The starting design was a 75-residue helical minibinder, set against the protein component of bacterial ribonuclease P with its first and third helices making most of the contact.

Target sequence: MVPAQNRLKGAKEIKLLFEKGRGAFGILCGIKYRKNNLKISRFAFVVGLKVSKSAVKRNTAKRRLREAVRKHIKETKPGLDVAIIAKQAIIEAKFDQIEKDVVGLFKKIGLL

Starting binder: DKEEELYIFLDLLVEQAVDDIVENGDNNYEEIFKKIFEEFKEAFKESGMPFSEKFIKEMYSEYYKYFLEEIKARQ

Here is the predicted structure of the unmutated complex.
Amino acid sequence: MVPAQNRLKGAKEIKLLFEKGRGAFGILCGIKYRKNNLKISRFAFVVGLKVSKSAVKRNTAKRRLREAVRKHIKETKPGLDVAIIAKQAIIEAKFDQIEKDVVGLFKKIGLL
Amino acid sequence: DKEEELYIFLDLLVEQAVDDIVENGDNNYEEIFKKIFEEFKEAFKESGMPFSEKFIKEMYSEYYKYFLEEIKARQ
């Protein structure tokens, strides 16, 4: 699990992210991100209905995506709110591929 | 695309609500979902995309089912 302080929460904060955030694209997921005014970065994870109609598959992918982020979270720079959005390809991906995609995206946006 | 981003917004609101429900044991599912769906409706209206009551009712029904599935999967 991602630590509680690093969880992006609140409908208002999510709306701001989608209205004013920037995007970046990987192979297995994309991200929306924006600067916050905090001493930490916060993360939200989406494996939506269009990725898979199977709740089991969506939850498996979501858990693996959260774990990939958790492994690197102490190395992330502060000050960003980040939503990580799974693509359909994540369902069949191996964990190492998910982790590589996440790390690549984090480097792209200056989190790592 | 605007439509895809609105779906992602709703998906994220559902995710947060499900996490809160599971952590706190709240069972007011439809009340909670109705509140987050109103946030989606406001964002949808602000986007300027075509809006119909039929479309909104279908979205509500589909996403309420999805919301319940996500809760069940984590219990």
């Amino acid at each position: 699990m991602v630590p509680a302080q690093n969880r992006l929460k609140g409908a208002k904060e999510i709306k701001l992210l989608f209205e004013k955030g920037r995007g970046a694209f990987g192979i297995l997921c994309g991200i929306k991100y924006r600067k916050n005014n905090l001493k930490i970065s916060r993360f939200a994870f989406v494996v939506g209905l269009k990725v898979s109609k199977s709740a089991v598959k969506r939850n498996t992918a979501k858990r693996r995506l959260r774990e990939a982020v958790r492994k690197h979270i102490k190395e992330t720079k502060p000050g960003l709110d980040v939503a990580i959005i799974a693509k359909q390809a994540i369902i069949e991906a191996k964990f190492d591929q998910i982790e590589k995609d996440v790390v690549g995206l984090f480097k792209k946006i200056g989190l790592l | 695309d605007k439509e895809e981003e609105l779906y992602i917004f709703l998906d994220l609101l559902v995710e947060q609500a499900v996490d809160d429900i599971v952590e706190n044991g709240d069972n007011n599912y439809e009340e909670i979902f109705k509140k987050i769906f109103e946030e989606f409706k406001e964002a949808f209206k602000e986007s300027g995309m075509p809006f119909s009551e039929k479309f909104i009712k279908e979205m509500y029904s589909e996403y309420y089912k999805y919301f319940l599935e996500e809760i069940k999967a984590r219990q």

Helix 1 lay along a hydrophobic patch, where the binder's I8, F9 and L12 met the target's I14, F18, V46 and I85. Helix 3 rested Y63 and Y66 against the target's L49. Around this core, acidic binder residues paired with the target's K15, K32, K53, R58, K62 and R66.

All structures and outcomes here were computed, and none was checked by experiment. Each round applied mutations to the baseline, the best design up to that point.

Round 1 tried A73->V, which was predicted to improve binding. The alanine in helix 3 had only grazed the target's N59, whereas valine settled against A55, V56 and N59. Its two extra methyl groups probably filled space along that target helix. The binder's D20 also gained a salt bridge to the target's K9, and this design became the baseline.

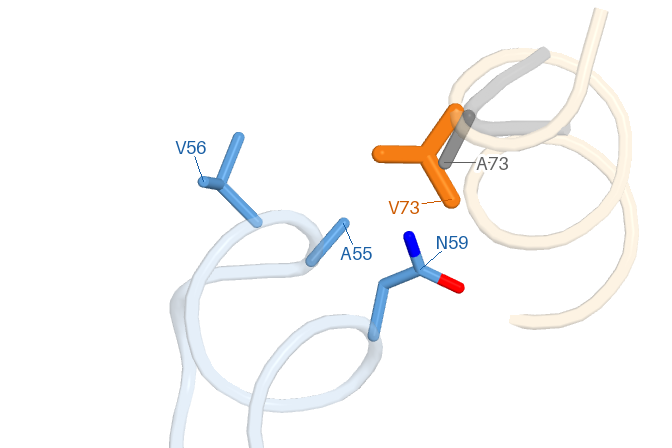
A73->V beside the target's A55, V56 and N59, with the old side chain in gray, the new one in orange and target residues in blue. Only one of the repeated predictions is pictured each time, with dashes for its possible hydrogen bonds; the text goes by what most predictions agree on, which may be fewer bonds.

With F9->V/L13->E in round 2, the modelled interaction got much weaker. The phenylalanine had covered the target's I14, K15 and F18, while valine scarcely reached A11. Glutamate at 13 still touched the target's A11, but put a charge beside a nonpolar side chain. The pose shifted, and the binder's E5 lost its salt bridge to the target's K32. Either mutation could have loosened helix 1.

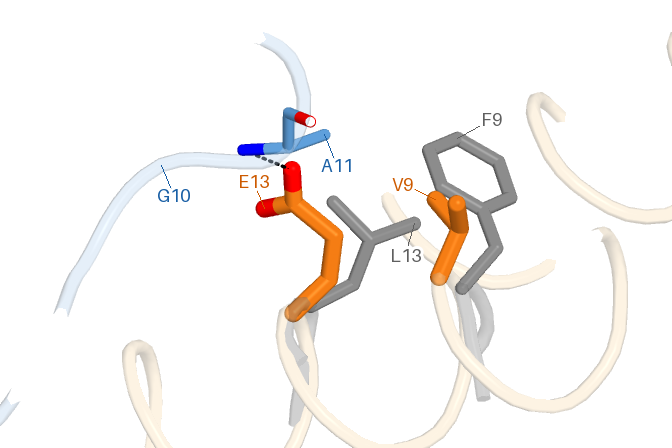
F9->V/L13->E near the target's G10 and A11, with the old binder overlaid on the new pose.

Round 3, D20->H/Y63->V, was computed to be unfavorable. Histidine gave up the salt bridge to the target's K9, and valine no longer reached the target's L49 as tyrosine had. Neither new residue held a steady contact, so the cost may have come from either site.

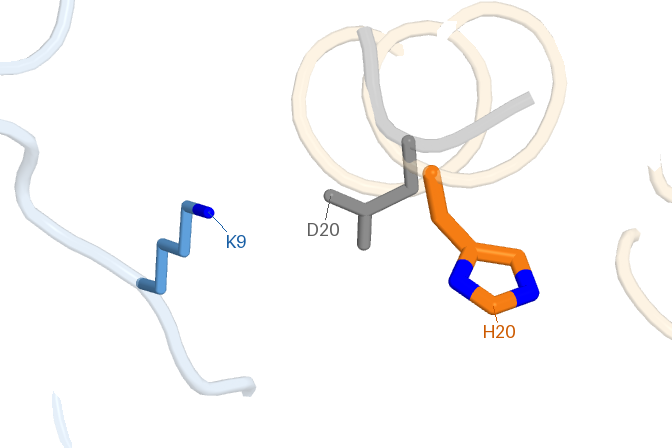
D20->H and the target's K9.

In round 4, I8->F was predicted to bind worse. The ring met the same target residues as isoleucine, F18 and I85, while the binder's D11 lost touch with the target's G48. The bulkier side chain may have nudged the helix without finding new surface to bury.

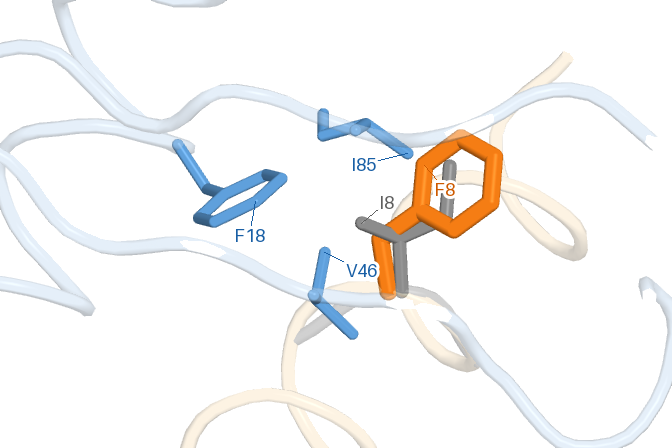
I8->F among the target's F18, V46 and I85.

V73->P, in round 5, was predicted to impair binding severely. The fit against the target's A55 and V56 disappeared, leaving only a glancing contact with N59. Proline also lacks the backbone NH needed for helical hydrogen bonding, so it may have distorted the end of helix 3.

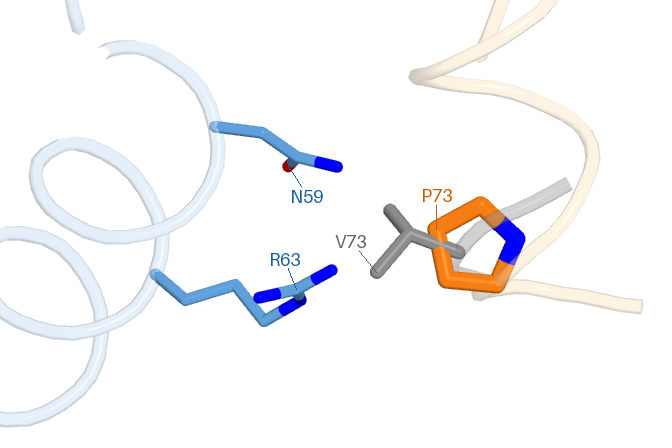
V73->P near the target's N59 and R63, with the old binder overlaid on the new pose.

Round 6 combined E5->L/R74->Y, and the modelled interaction weakened. Leucine kept contact with the target's F18 but could not form the salt bridge to K32. Tyrosine removed a positive charge from beside the target's K62 and R66 and hydrogen-bonded to N59. That apparent gain came with further losses in helix 1, including the salt bridge from the binder's E15 to the target's K62.

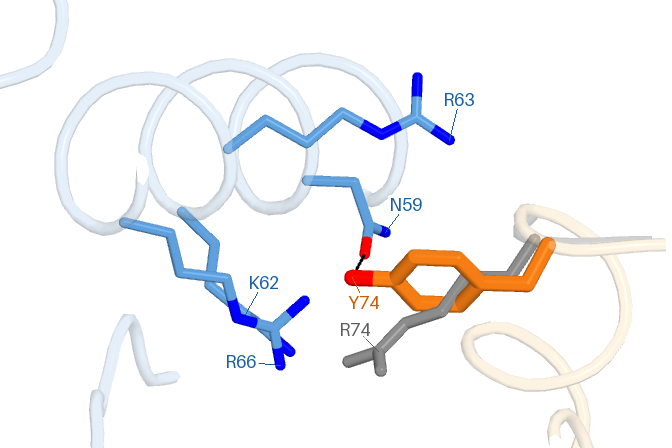
R74->Y with the target's N59, K62, R63 and R66.

Round 7 made the single mutation D11->E, predicted to bind far better. Aspartate had lain against the target's V46 and G48. Glutamate stayed on G48 and hydrogen-bonded to the backbone of L49, suggesting that one more methylene gave the carboxylate the reach it needed. The binder's Y66 also gained a hydrogen bond to the backbone of the target's V47. E11 joined V73 in the baseline.

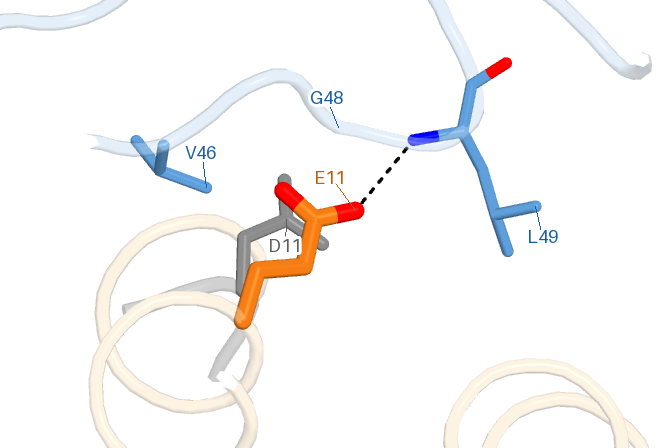
D11->E beside the target's V46, G48 and L49.

A43->S in round 8 left predicted binding about the same. Both small residues in helix 2 only brushed the target's K15, and the added hydroxyl found no partner there. Alanine stayed.

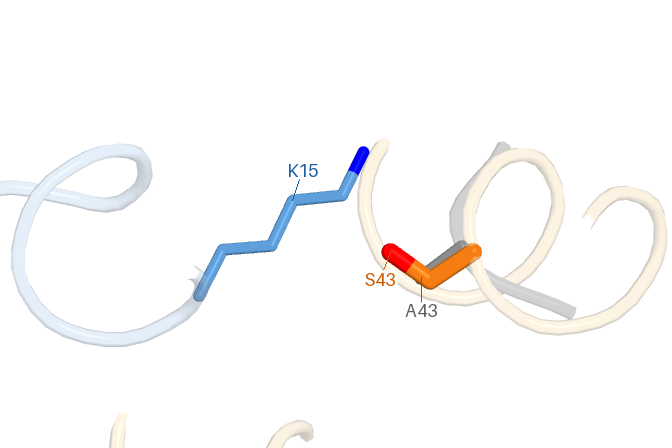
A43->S next to the target's K15.

Round 9, L12->F/D19->E, was also computed to be neutral. Leucine had touched the target's I14, F18, A44 and V46, and phenylalanine extended that footprint to F45, A83 and I85. Either acid at binder position 19 paired with the target's R66. The broader contact brought the pair no net benefit, and the baseline stood.

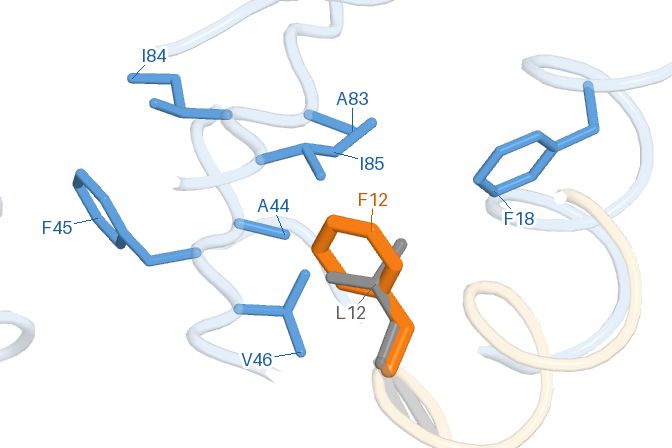
L12->F amid the target's F18, A44, F45, V46, A83, I84 and I85.

In round 10, E15->R/Y66->N was computed to be strongly unfavorable. Glutamate had formed salt bridges with the target's K62 and R66. Arginine hydrogen-bonded to N59 but placed a positive charge next to K62. Asparagine at 66 still touched the target's L49 and bonded to R58, yet lost the bond to V47, and the binder's V73 came away from A55 and V56. Charge repulsion and the missing ring are both plausible causes.

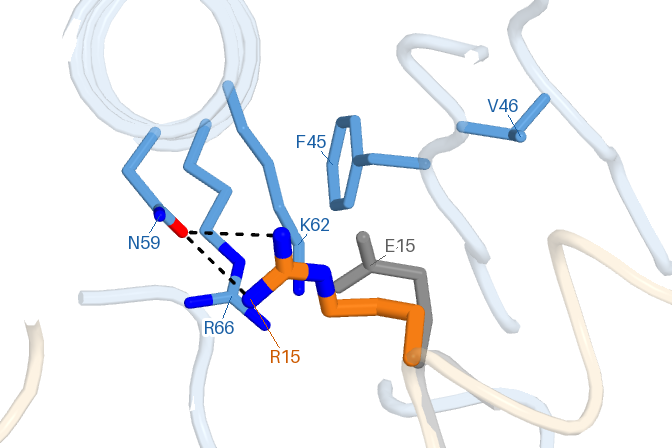
E15->R with the target's F45, V46, N59, K62 and R66.

The mutations of round 11, E11->A/Y63->K, were predicted to impair binding. Alanine touched the target's V46 but could not bond to the L49 backbone, and lysine made only faint contact with L49, where tyrosine had rested. The binder's E62 and Y66 also lost contacts with this target segment, which suggests a looser grip on the whole stretch.

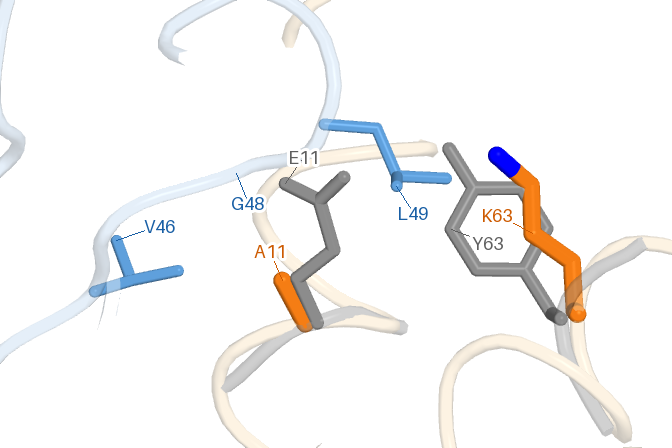
E11->A/Y63->K around the target's V46, G48 and L49.

Round 12 brought E5->V/A43->K and a weaker modelled interaction. Valine kept the contact with the target's F18 and dropped the salt bridge to K32. Lysine at 43 gained a salt bridge to the target's E19. As in round 6, a design without the acid at position 5 fared worse, although a second mutation again clouded the cause.

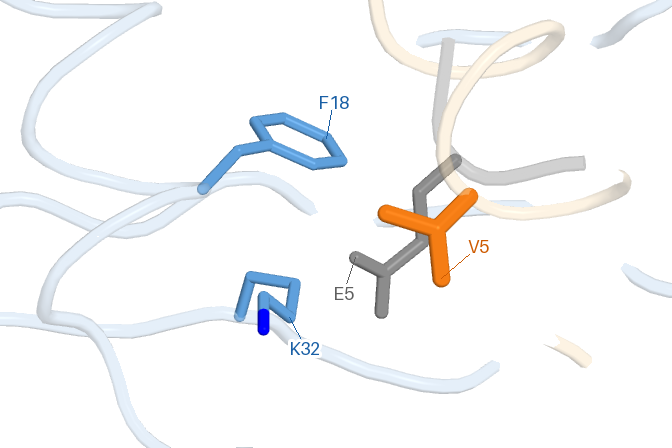
E5->V beside the target's F18 and K32.

Y66->F/R74->Q, in round 13, was predicted to bind better. Phenylalanine stayed against the target's L49 and R58 while giving up the hydrogen bond to V47, so the hydroxyl appeared dispensable. Glutamine replaced an arginine that had sat close to the target's K62 and R66, and it hydrogen-bonded to K62. Relief of repulsion is an appealing explanation, but neither mutation was tested alone. Both entered the baseline.

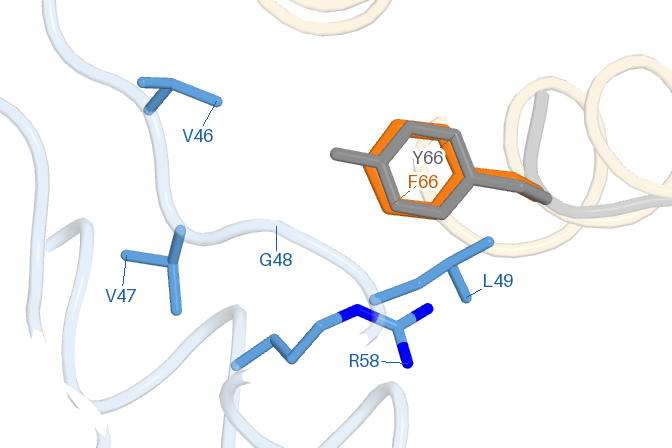
Y66->F with the target's V46, V47, G48, L49 and R58.

For round 14, E15->D/E46->R was computed to be unfavorable. Aspartate formed salt bridges with the target's K62 and R66 but lost glutamate's contact with V46. Arginine at binder position 46 gained a salt bridge to the target's E19, while turning an attraction to K15 into a repulsion. The shorter reach at 15, the reversed charge at 46, or both may have been responsible.

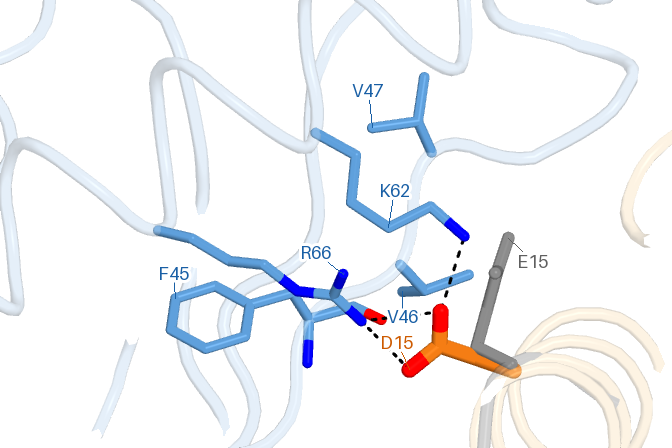
E15->D near the target's F45, V46, V47, K62 and R66.

Round 15 tested E69->I/Q74->Y, which was predicted to bind worse. Isoleucine lost the salt bridge to the target's R58 and only skimmed A55. Tyrosine traded the hydrogen bond to K62 for contact with the target's M1, and the binder's V73 slipped off V56. Polar side chains seemed better suited to this basic surface.

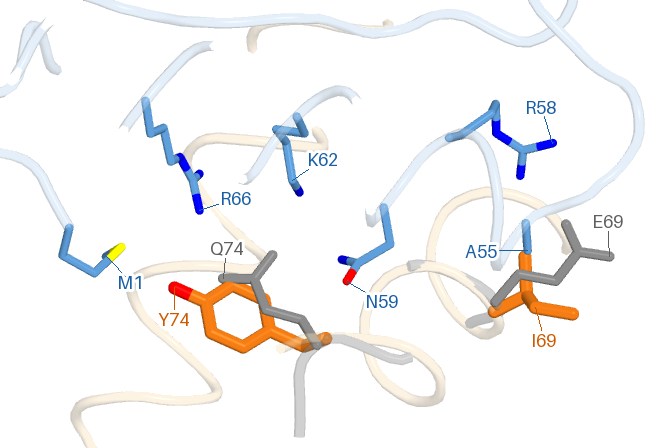
E69->I/Q74->Y with the target's M1, A55, R58, N59, K62 and R66.

E15->M in round 16 made little difference to predicted binding and was not kept. Methionine gave up the salt bridge to the target's K62 but lay against V46, V47 and K62. Nonpolar contact may have offset the lost charge pair, which would fit the poorer showing of the designs carrying a short aspartate or a positive arginine here.

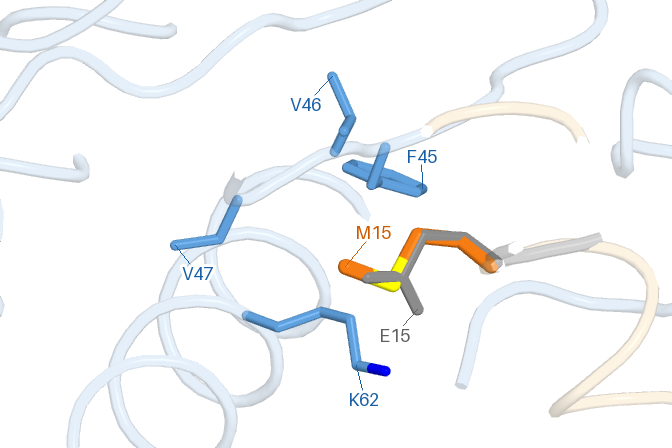
E15->M against the target's F45, V46, V47 and K62.

Round 17 repeated A43->S on the newer baseline, and the modelled interaction again held level. Serine, like alanine, hardly met the target's K15, so the baseline was unchanged.

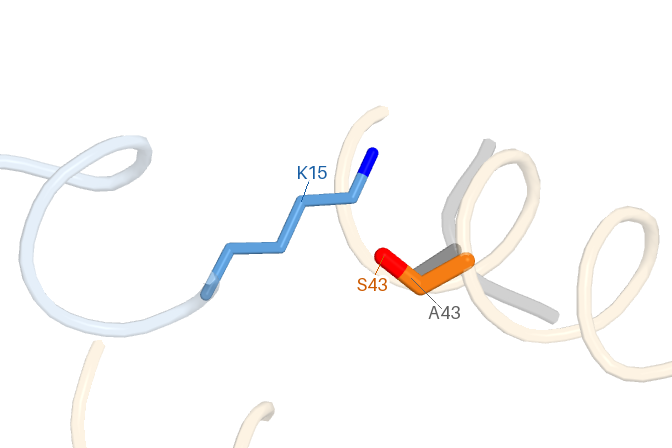
A43->S and the target's K15.

In round 18, L12->A was computed to be roughly neutral. Leucine had touched the target's I14, F18, A44, V46 and A83, while alanine kept only F18. The contacts do not explain why so much could be lost so cheaply. Leucine was retained.

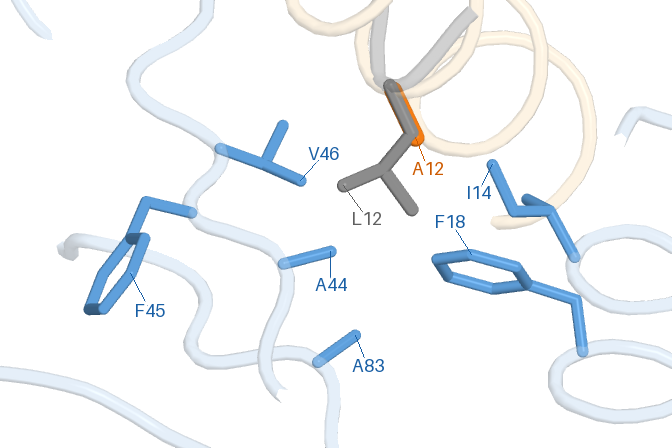
L12->A among the target's I14, F18, A44, F45, V46 and A83.

Round 19 paired L13->F/E39->A, and the modelled interaction became far weaker. Phenylalanine kept contact with the target's A11 and added I14, while alanine at 39 largely withdrew from A11. These modest changes do not account for so large a drop, though crowding by the ring or lost support from helix 2 might have contributed.

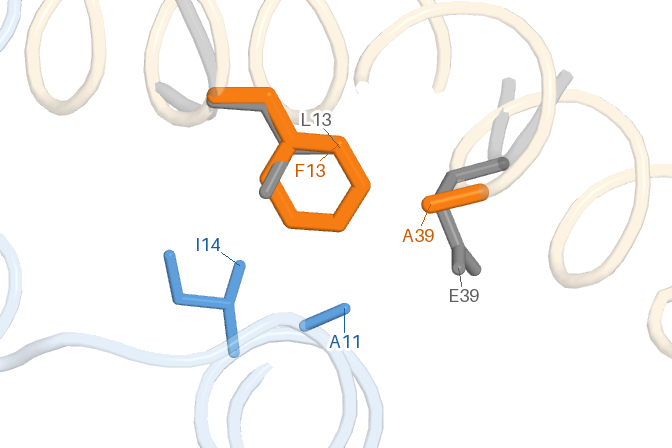
L13->F/E39->A beside the target's A11 and I14.

The best design overall was the one from round 13. It carried D11->E/Y66->F/A73->V/R74->Q and was predicted to bind far better than the start, with a confidently modelled interface.

Final binder: DKEEELYIFLELLVEQAVDDIVENGDNNYEEIFKKIFEEFKEAFKESGMPFSEKFIKEMYSEYYKFFLEEIKVQQ

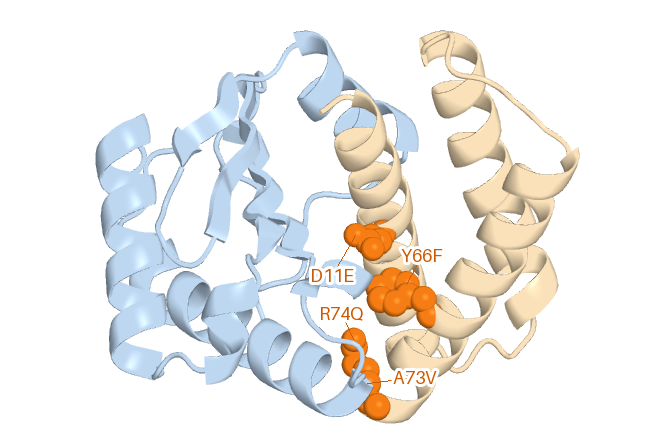
The final complex, with the target in pale blue, the binder in pale orange and the side chains that differ from the start as orange spheres.

For this target, the predictions favor a fitted hydrophobic core ringed by acidic and neutral polar residues. The clearest single gains came from glutamate at binder position 11, reaching the target's L49 backbone, and valine at 73, against A55, V56 and N59. The best design also kept I8, F9 and L13 on the nonpolar surface around the target's A11, I14, F18 and I85, and aromatic rings at 63 and 66 on L49. Around the rim, the predictions favor keeping binder acids at 5, 20, 46 and 69, facing the target's K32, K9, K15 and R58, with glutamine at 74 beside K62. Most of those preferences rest on paired mutations and are less certain.

Binder position 12 tolerated both small and large nonpolar residues, 15 took glutamate or methionine, and 43 took alanine or serine. The predictions argue against proline at 73, a ring at 8 and, more tentatively, tyrosine at 74, disturbing the residues around the target's A11, or placing positive charges beside its lysines and arginines.